The target is the putative HTH-type transcriptional regulator YbaQ from bacteria.

Target sequence: MTAYIPPKHPGAILLEKFLIPLGITQLVLSKDVNIPLRRINEICRGKRSMTPETAFRLAIYFQMSPEVWLVMQHRYELELIKQKDAVRLKREVRPFSGVIGDIAACYQ

Starting binder, a nanobody numbered sequentially along its chain: QVQLQESGGGLVQPGGSLRLSCTASESIAHIFLMGWYRQISGKERELVARIMLRFDKTDYSDSVKGRFTITRDNTKNTVYLQMNSLKRGDTAVYYCNALVFENGDFDFIWGQGTQVTVSS

A model of the two together, with the target as the first chain:
Amino acid sequence: MTAYIPPKHPGAILLEKFLIPLGITQLVLSKDVNIPLRRINEICRGKRSMTPETAFRLAIYFQMSPEVWLVMQHRYELELIKQKDAVRLKREVRPFSGVIGDIAACYQ
Amino acid sequence: QVQLQESGGGLVQPGGSLRLSCTASESIAHIFLMGWYRQISGKERELVARIMLRFDKTDYSDSVKGRFTITRDNTKNTVYLQMNSLKRGDTAVYYCNALVFENGDFDFIWGQGTQVTVSS
């Protein structure tokens, strides 16, 4: 399998693009956002999802929109589905045909 | 996609000054972090200066503190690097970068670089 790129957990983005470049330890982050250190560590290791409350706390800390953290979390989860389940789901789901039913008959 | 364009490089004598500019193709008001890195020939790219735009907070490598200043102008979507008291060791390709949120992800993007040569 050449050119495989695993999906990036938002915790890895937090660690690699924010904490490490800015010299912020997980302990300092934990204290400043009031989230237990173990939870911060699990997020950074990709073992725990970012919840809306966590996203909001991070958004206050970094002065950014809380939605960016949630978008990254959902993108990560959708990419996992694409890699593991897409063939099965395409088989299980019948696309809308594009044919619109008779609206007048529906009101009878 | 955000693109970065550097300008202002050139040849200068030791003790001289240059001002580098980095212009973003979109507003920098929503960019978290912009900065300048340099690559001295035969070495890895190293941080020179950066600015956390929301906090208006700057950070400099020890080798340039007191000589270089990073500033920004949001109306021109531009970050500047004023380089004073230049030394031969400052000769490098200088790259602008930014941490940008696009397509559901944060990535560092880079300009193409501008050459600064300090030589008599």

All structures and binding effects described here are computed rather than measured.

## Step 1: Positions 32 and 52

Two binder residues change: phenylalanine 32 to tryptophan in CDR1 and methionine 52 to tyrosine in CDR2. Phe32 lies against the target's Phe18, Leu22, Phe62 and Met64, and Met52 against its Leu22. The predicted consequence is weakened binding, so the starting design remains the baseline, the best design so far. The variant's position on the target is uncertain. Both replacements are bulkier and may crowd each other near Leu22.

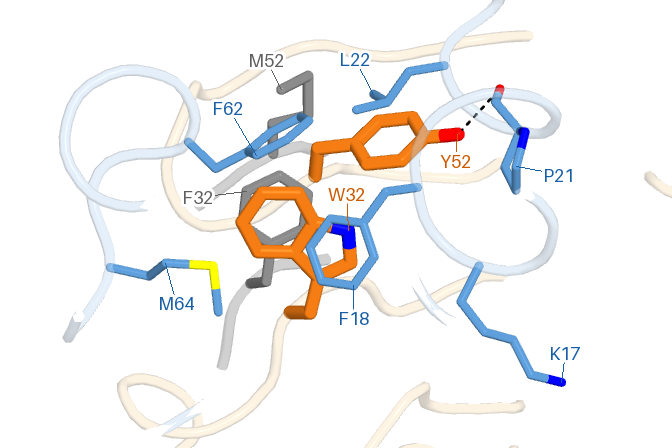
Phenylalanine 32 to tryptophan and methionine 52 to tyrosine near target Phe18, Leu22, Phe62 and Met64, with old side chains gray, new ones orange and target residues blue. The close-ups each come from a single predicted structure, whose polar contacts are dashed; the text goes by what most predictions agree on, which may be fewer bonds.

## Step 2: Positions 101 and 106

In CDR3, we change phenylalanine 101 to leucine and phenylalanine 106 to lysine. Both rings touch the target's Val68 and Met72, and Phe106 also reaches its Ile13, Phe18 and Met64. The sequence containing these changes is predicted to bind much more loosely and is dropped. No reliable arrangement emerges. A charge among nonpolar side chains is a plausible cause, though the smaller leucine may contribute.

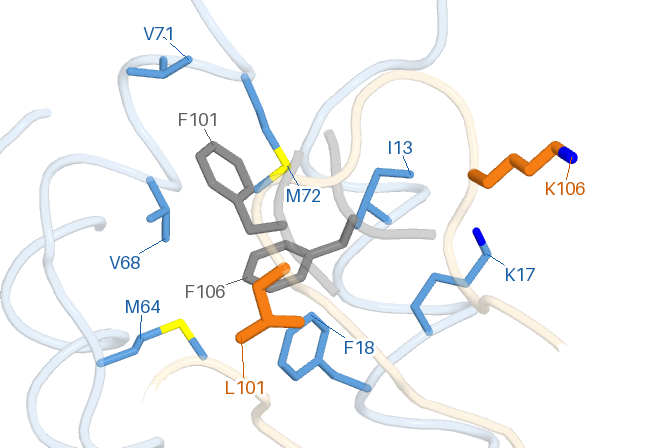
Phenylalanine 101 to leucine and phenylalanine 106 to lysine, overlaid on the baseline pose near target Phe18, Val68 and Met72.

## Step 3: Position 32

The only change is phenylalanine 32 to valine, removing the ring that meets the target's Phe18, Leu22, Phe62 and Met64. This greatly weakens predicted binding, and the baseline stands. The variant cannot be placed with confidence. Valine is nonpolar but short, and with these neighbors it probably leaves space unfilled.

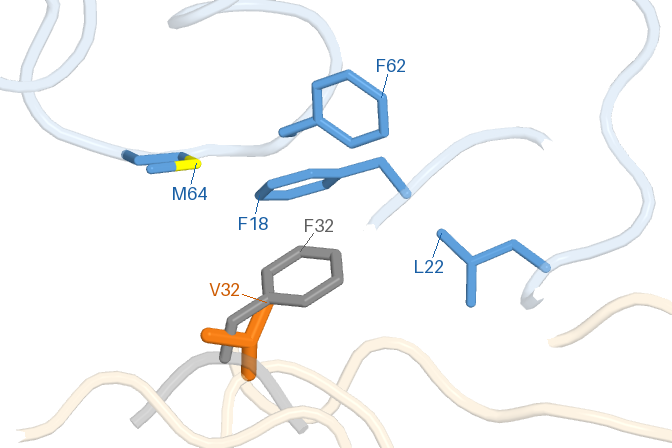
Phenylalanine 32 to valine beside target Phe18, Leu22, Phe62 and Met64.

## Step 4: Positions 32 and 104

Now phenylalanine 32 to valine is paired with glycine 104 to alanine in CDR3. Phe32 has the same nonpolar partners, while Gly104 grazes the target's Val71, Met72 and Arg75. The computed consequence is weakened binding, and neither change is kept. The loss is milder than with valine alone, hinting that a side chain at 104 helps, but the placement is too uncertain to show how.

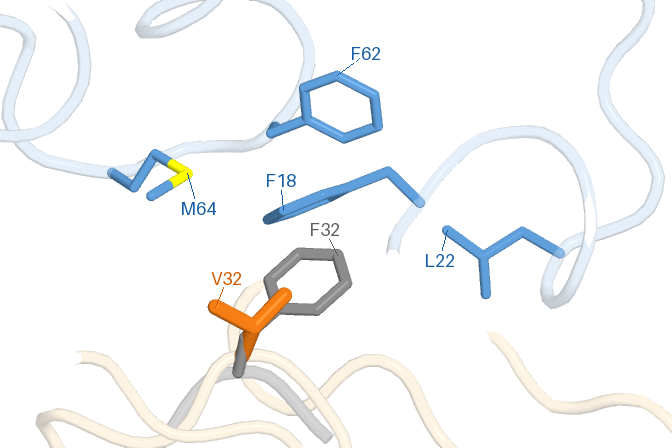
Phenylalanine 32 to valine, one of the two changes, near target Phe18, Leu22, Phe62 and Met64.

## Step 5: Position 106

We change phenylalanine 106 to arginine, replacing the ring surrounded by the target's Ile13, Phe18, Met64, Val68 and Met72. The sequence containing arginine is expected to bind far more loosely and is set aside. Its binding geometry is unresolved. This single change suggests that the patch needs a nonpolar partner: burying a charge strips away its water, and the target's nearby Lys17 may repel it too.

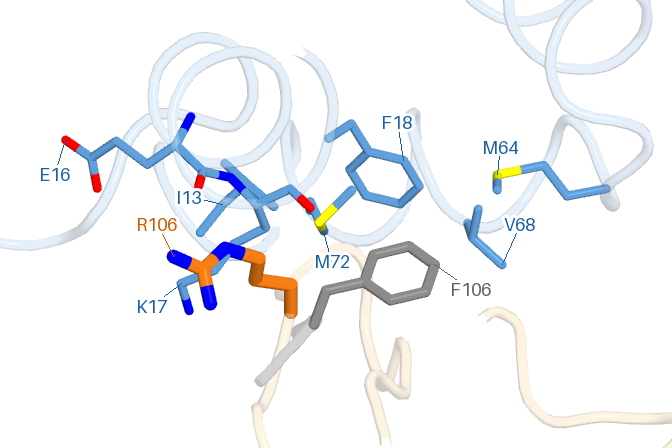
Phenylalanine 106 to arginine, overlaid on the baseline pose among target Ile13, Lys17, Phe18, Met64, Val68 and Met72.

## Step 6: Positions 104 and 106

The changes are glycine 104 to tryptophan and phenylalanine 106 to asparagine. Gly104 skims the target's Val71, Met72 and Arg75, while Phe106 covers the adjoining nonpolar patch. The pair sharply weakens modelled binding and is discarded. No dependable complex results. A small polar amide probably substitutes poorly for the ring, so we learn little about tryptophan at 104.

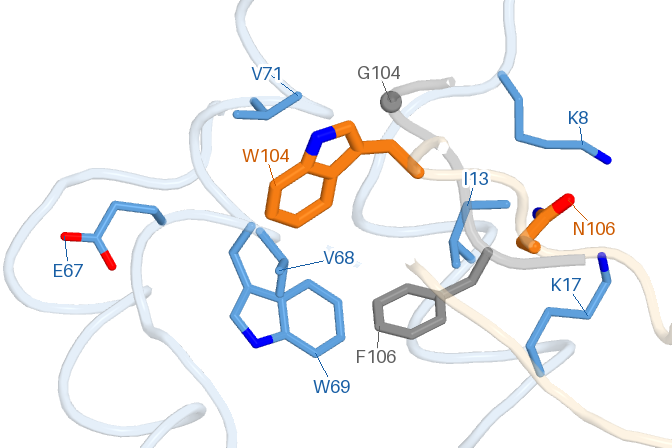
Glycine 104 to tryptophan and phenylalanine 106 to asparagine, overlaid on the baseline pose near target Ile13, Lys17, Val68 and Val71.

## Step 7: Positions 32 and 101

We combine phenylalanine 32 to valine with phenylalanine 101 to tryptophan. Phe32 contacts the target's Phe18, Leu22, Phe62 and Met64, and Phe101 its Val68 and Met72. The predicted consequence is greatly weakened binding, leaving the baseline in place. The orientation is again uncertain. Valine alone gives a large loss, so we can infer only that tryptophan does not rescue it.

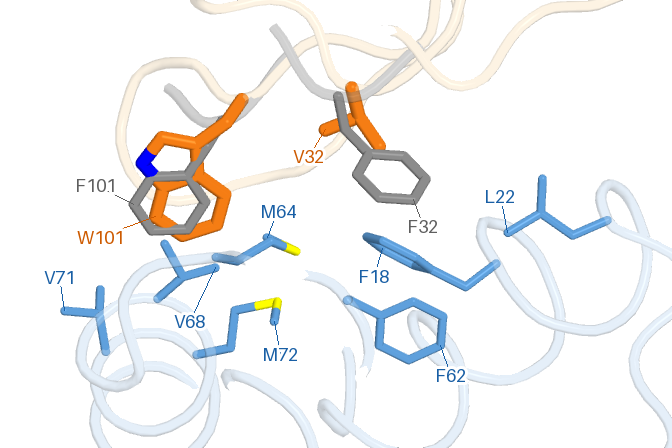
Phenylalanine 32 to valine and phenylalanine 101 to tryptophan near target Phe18, Met64, Val68 and Met72.

## Step 8: Positions 104 and 108

Within CDR3, we change glycine 104 to phenylalanine and phenylalanine 108 to tryptophan. Gly104 only brushes the target's Val71, Met72 and Arg75, and Phe108 rests on its Lys17. The sequence containing both changes is predicted to bind much more tightly and becomes the baseline.

Phe104 lies against the target's Val71 and Arg75. Trp108 covers its Pro21 and Leu22 and hydrogen bonds to its Lys17 backbone, which a phenylalanine ring cannot do. The binder's Asp105 gains a salt bridge to that lysine, while other contacts shift, including loss of the bond from binder Arg50 to the target's Pro21 backbone. Wider coverage probably explains the gain, but neither change can be credited alone.

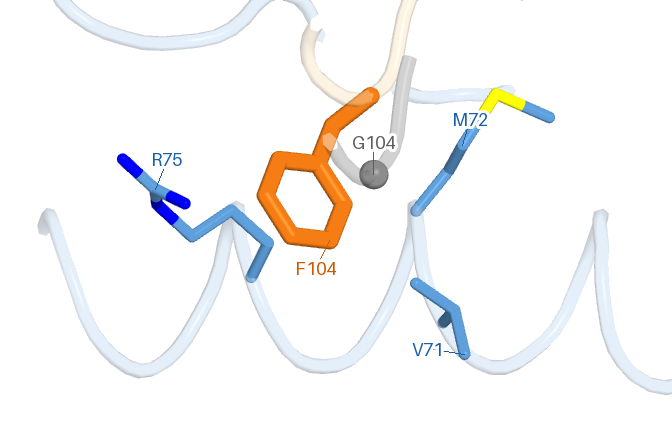
Glycine 104 to phenylalanine, one of the two changes, beside target Val71, Met72 and Arg75.

## Step 9: Position 33

In CDR1, we change leucine 33 to glycine. Leu33 makes only glancing contact with the target's Leu22. The change weakens predicted binding and is not kept. Gly33 has no lasting target contact, and the binder's Met52 loses touch with the target's Phe62. The leucine may support its neighbors, or glycine may make the loop too flexible.

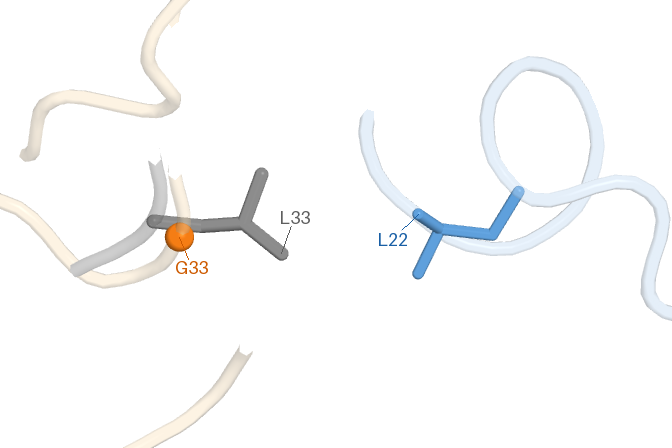
Leucine 33 to glycine near target Leu22.

## Step 10: Positions 99 and 108

The CDR3 changes are leucine 99 to phenylalanine and tryptophan 108 to methionine. Leu99 touches the target's Phe18, while Trp108 bonds to its Lys17 backbone and covers Pro21 and Leu22. The computed consequence is much weaker binding, so the baseline holds. Phe99 reaches the target's Lys17 and Phe18, but Met108 makes no stable contact, and the binder's Phe106 loses some side-chain contacts. Losing tryptophan's broad ring and hydrogen bond is a likely cause, though Phe99 may share responsibility.

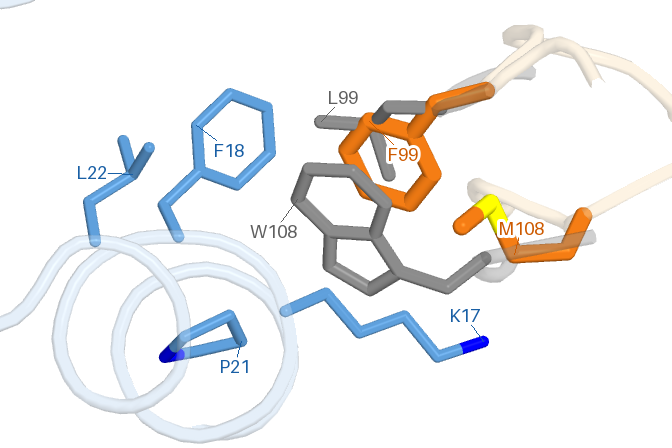
Leucine 99 to phenylalanine and tryptophan 108 to methionine near target Lys17, Phe18, Pro21 and Leu22.

## Step 11: Positions 101 and 104

We change phenylalanine 101 to tryptophan and phenylalanine 104 to glycine. Phe101 sits against the target's Val68 and Met72, and Phe104 against its Val71 and Arg75. The sequence containing this pair is expected to bind far more loosely and is dropped. With no trustworthy placement, we cannot tell whether lost coverage at 104 or crowding at 101 matters more.

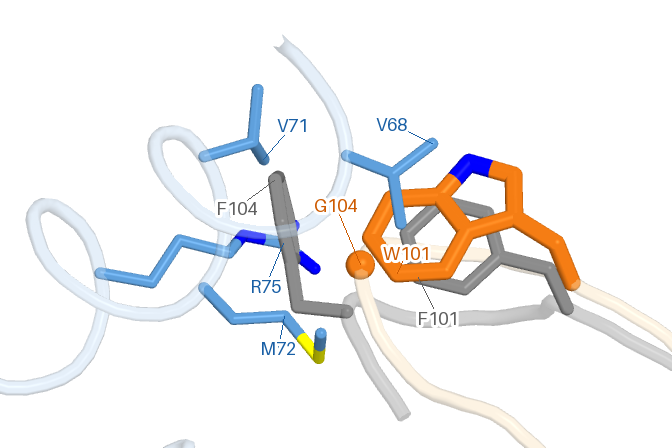
Phenylalanine 101 to tryptophan and phenylalanine 104 to glycine near target Val68, Val71, Met72 and Arg75.

## Step 12: Position 57

In CDR2, we change lysine 57 to threonine. Lys57 makes marginal contact with Gln63 in a target loop. The change strengthens predicted binding and enters the baseline. Thr57 nestles against Gln63 and hydrogen bonds to it. A short side chain with a hydroxyl probably meets this polar residue at less cost in lost motion than a long, flexible lysine.

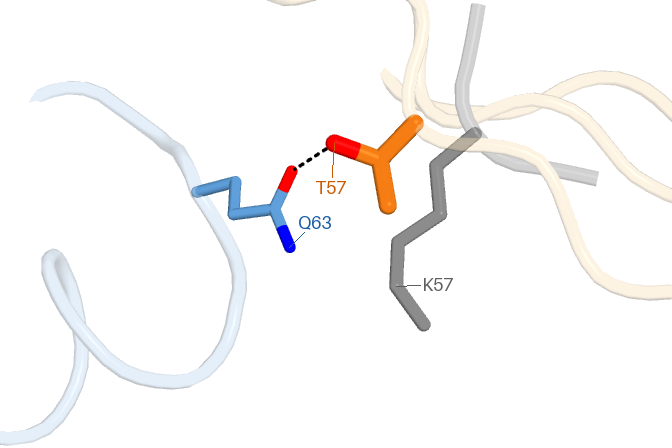
Lysine 57 to threonine beside target Gln63.

## Step 13: Positions 32 and 33

We pair phenylalanine 32 to valine with leucine 33 to methionine. In this baseline, Phe32 touches the target's Met64 and Val68, while Leu33 grazes its Leu22. The predicted consequence is strengthened binding, and both changes carry forward.

Val32 keeps the Met64 contact and Met33 settles against Leu22, although the binder's Arg54 loses a hydrogen bond to the target's Met64 backbone. Contrast this with valine's cost in the starting design. The enlarged CDR3 contact may make the ring dispensable, or methionine may compensate for it.

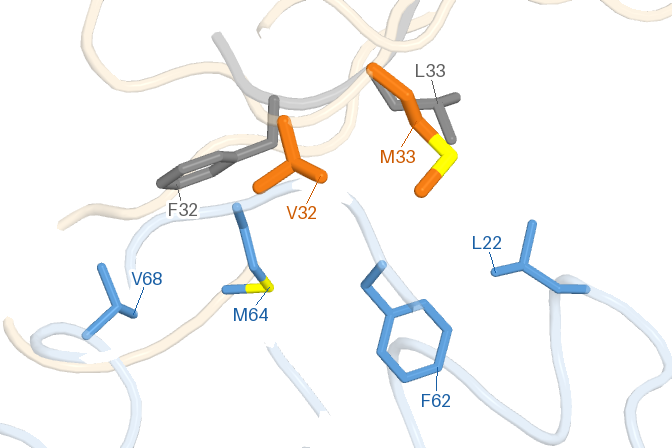
Phenylalanine 32 to valine and leucine 33 to methionine near target Leu22, Phe62, Met64 and Val68.

## Step 14: Positions 54 and 99

The changes are arginine 54 to tyrosine in CDR2 and leucine 99 to isoleucine in CDR3. Arg54 lies along the target's Gln63 and Met64, and Leu99 meets its Phe18. The sequence containing them is modelled to bind much more loosely and is discarded. Its placement is unreliable, so contacts cannot explain the loss. Either a rigid ring at 54 or branching near the backbone at 99 could disturb the fit.

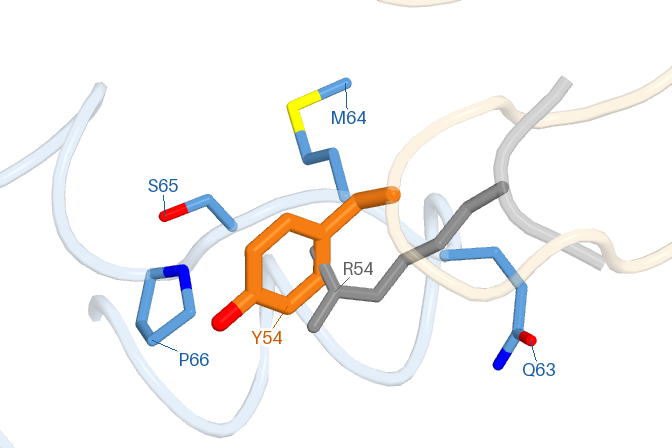
Arginine 54 to tyrosine, one of the two changes, near target Gln63, Met64, Ser65 and Pro66.

## Step 15: Positions 52 and 55

In CDR2, we change methionine 52 to threonine and phenylalanine 55 to glycine. Both old residues touch the target's Gln63, and Met52 also meets its Phe62. The pair leaves predicted binding about unchanged, and the baseline stays. Thr52 hydrogen bonds to Gln63, Gly55 only skims it, and the binder's Arg50 gains contact with the target's Leu22. These gains may offset the lost nonpolar contact.

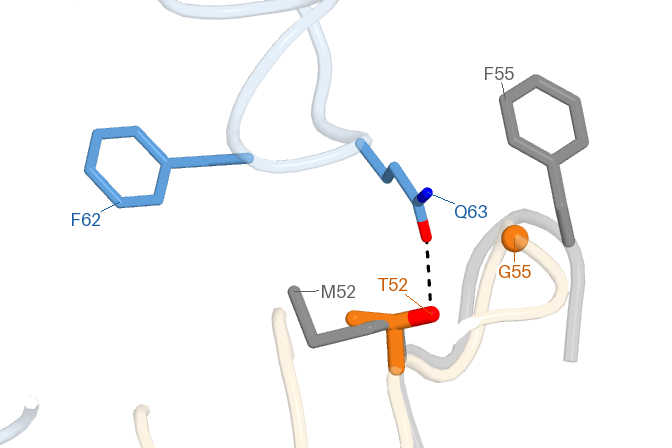
Methionine 52 to threonine and phenylalanine 55 to glycine near target Phe62 and Gln63.

## Step 16: Positions 53 and 103

We change leucine 53 to isoleucine in CDR2 and asparagine 103 to aspartate in CDR3. Neither old residue has a lasting target contact in this baseline. The computed consequence is essentially preserved binding, and the changes are not adopted. The new residues also stay clear of the target, which probably explains their small effect.

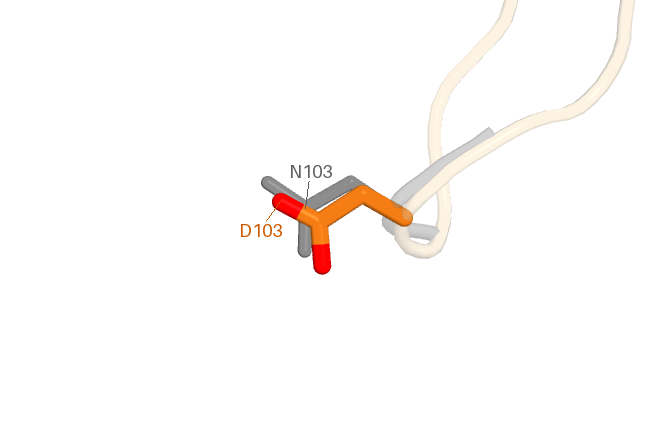
Asparagine 103 to aspartate, with no target residue close enough to draw.

## Step 17: Positions 104 and 106

We change phenylalanine 104 to valine and phenylalanine 106 to serine. Phe104 meets the target's Val71 and Arg75. Phe106 contacts its Ile13, Lys17, Phe18, Met64, Val68 and Met72, with a backbone hydrogen bond to Lys17. The sequence containing both changes is predicted to bind far more loosely and is dropped. No well-defined complex emerges, probably because two small side chains cannot replace the rings' nonpolar surface.

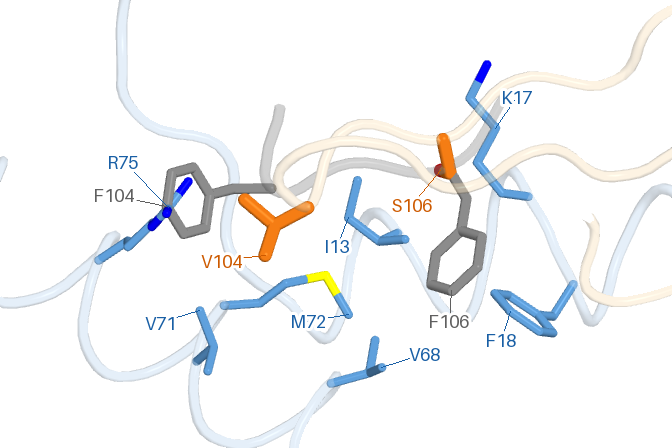
Phenylalanine 104 to valine and phenylalanine 106 to serine near target Ile13, Phe18, Val68, Val71, Met72 and Arg75.

## The resulting design

The best design is the baseline from step 13, carrying Val32, Met33, Thr57, Phe104 and Trp108. Its modelled interface is confident, and it is predicted to bind much more tightly than the starting design.

Its sequence: QVQLQESGGGLVQPGGSLRLSCTASESIAHIVMMGWYRQISGKERELVARIMLRFDTTDYSDSVKGRFTITRDNTKNTVYLQMNSLKRGDTAVYYCNALVFENFDFDWIWGQGTQVTVSS

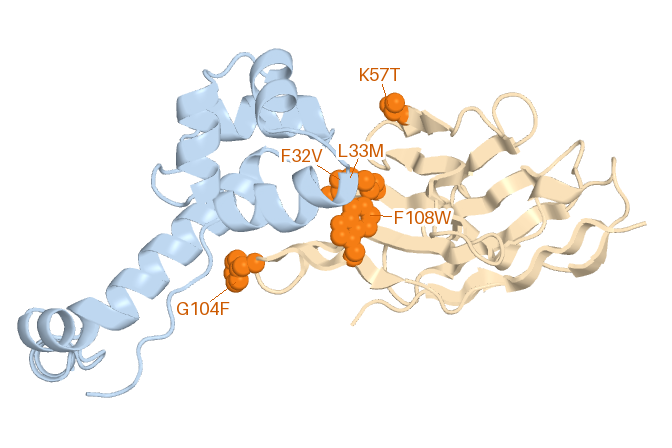
The whole final complex, with the target pale blue, the binder pale orange and side chains that differ from the start as orange spheres.

## What this target wants

The predictions favor an aromatic CDR3 spread across the target's helices. Binder Phe106 covers the nonpolar patch around target Ile13, Phe18, Met64, Val68 and Met72, with binder Leu99 and Phe101 alongside. Binder Phe104 and Trp108, favored as a pair, extend the contact to target Val71 and Arg75 on one side and Pro21 and Leu22 on the other.

At the edges, the favored design matches polar groups. Binder Asp105 forms salt bridges with target Lys8 and Lys17, binder Asp107 also pairs with Lys17, and binder Thr57 hydrogen bonds to target Gln63. In CDR1, the predictions favor nonpolar side chains facing target Leu22 and Met64, with valine at 32 helpful only alongside Met33 in the improved baseline.

The predictions argue against charged or polar residues at binder position 106, glycine at 33, and combinations that remove the rings at 104 or 108. Binder positions 52, 53, 55 and 103 appear more tolerant, at least of the paired changes tried.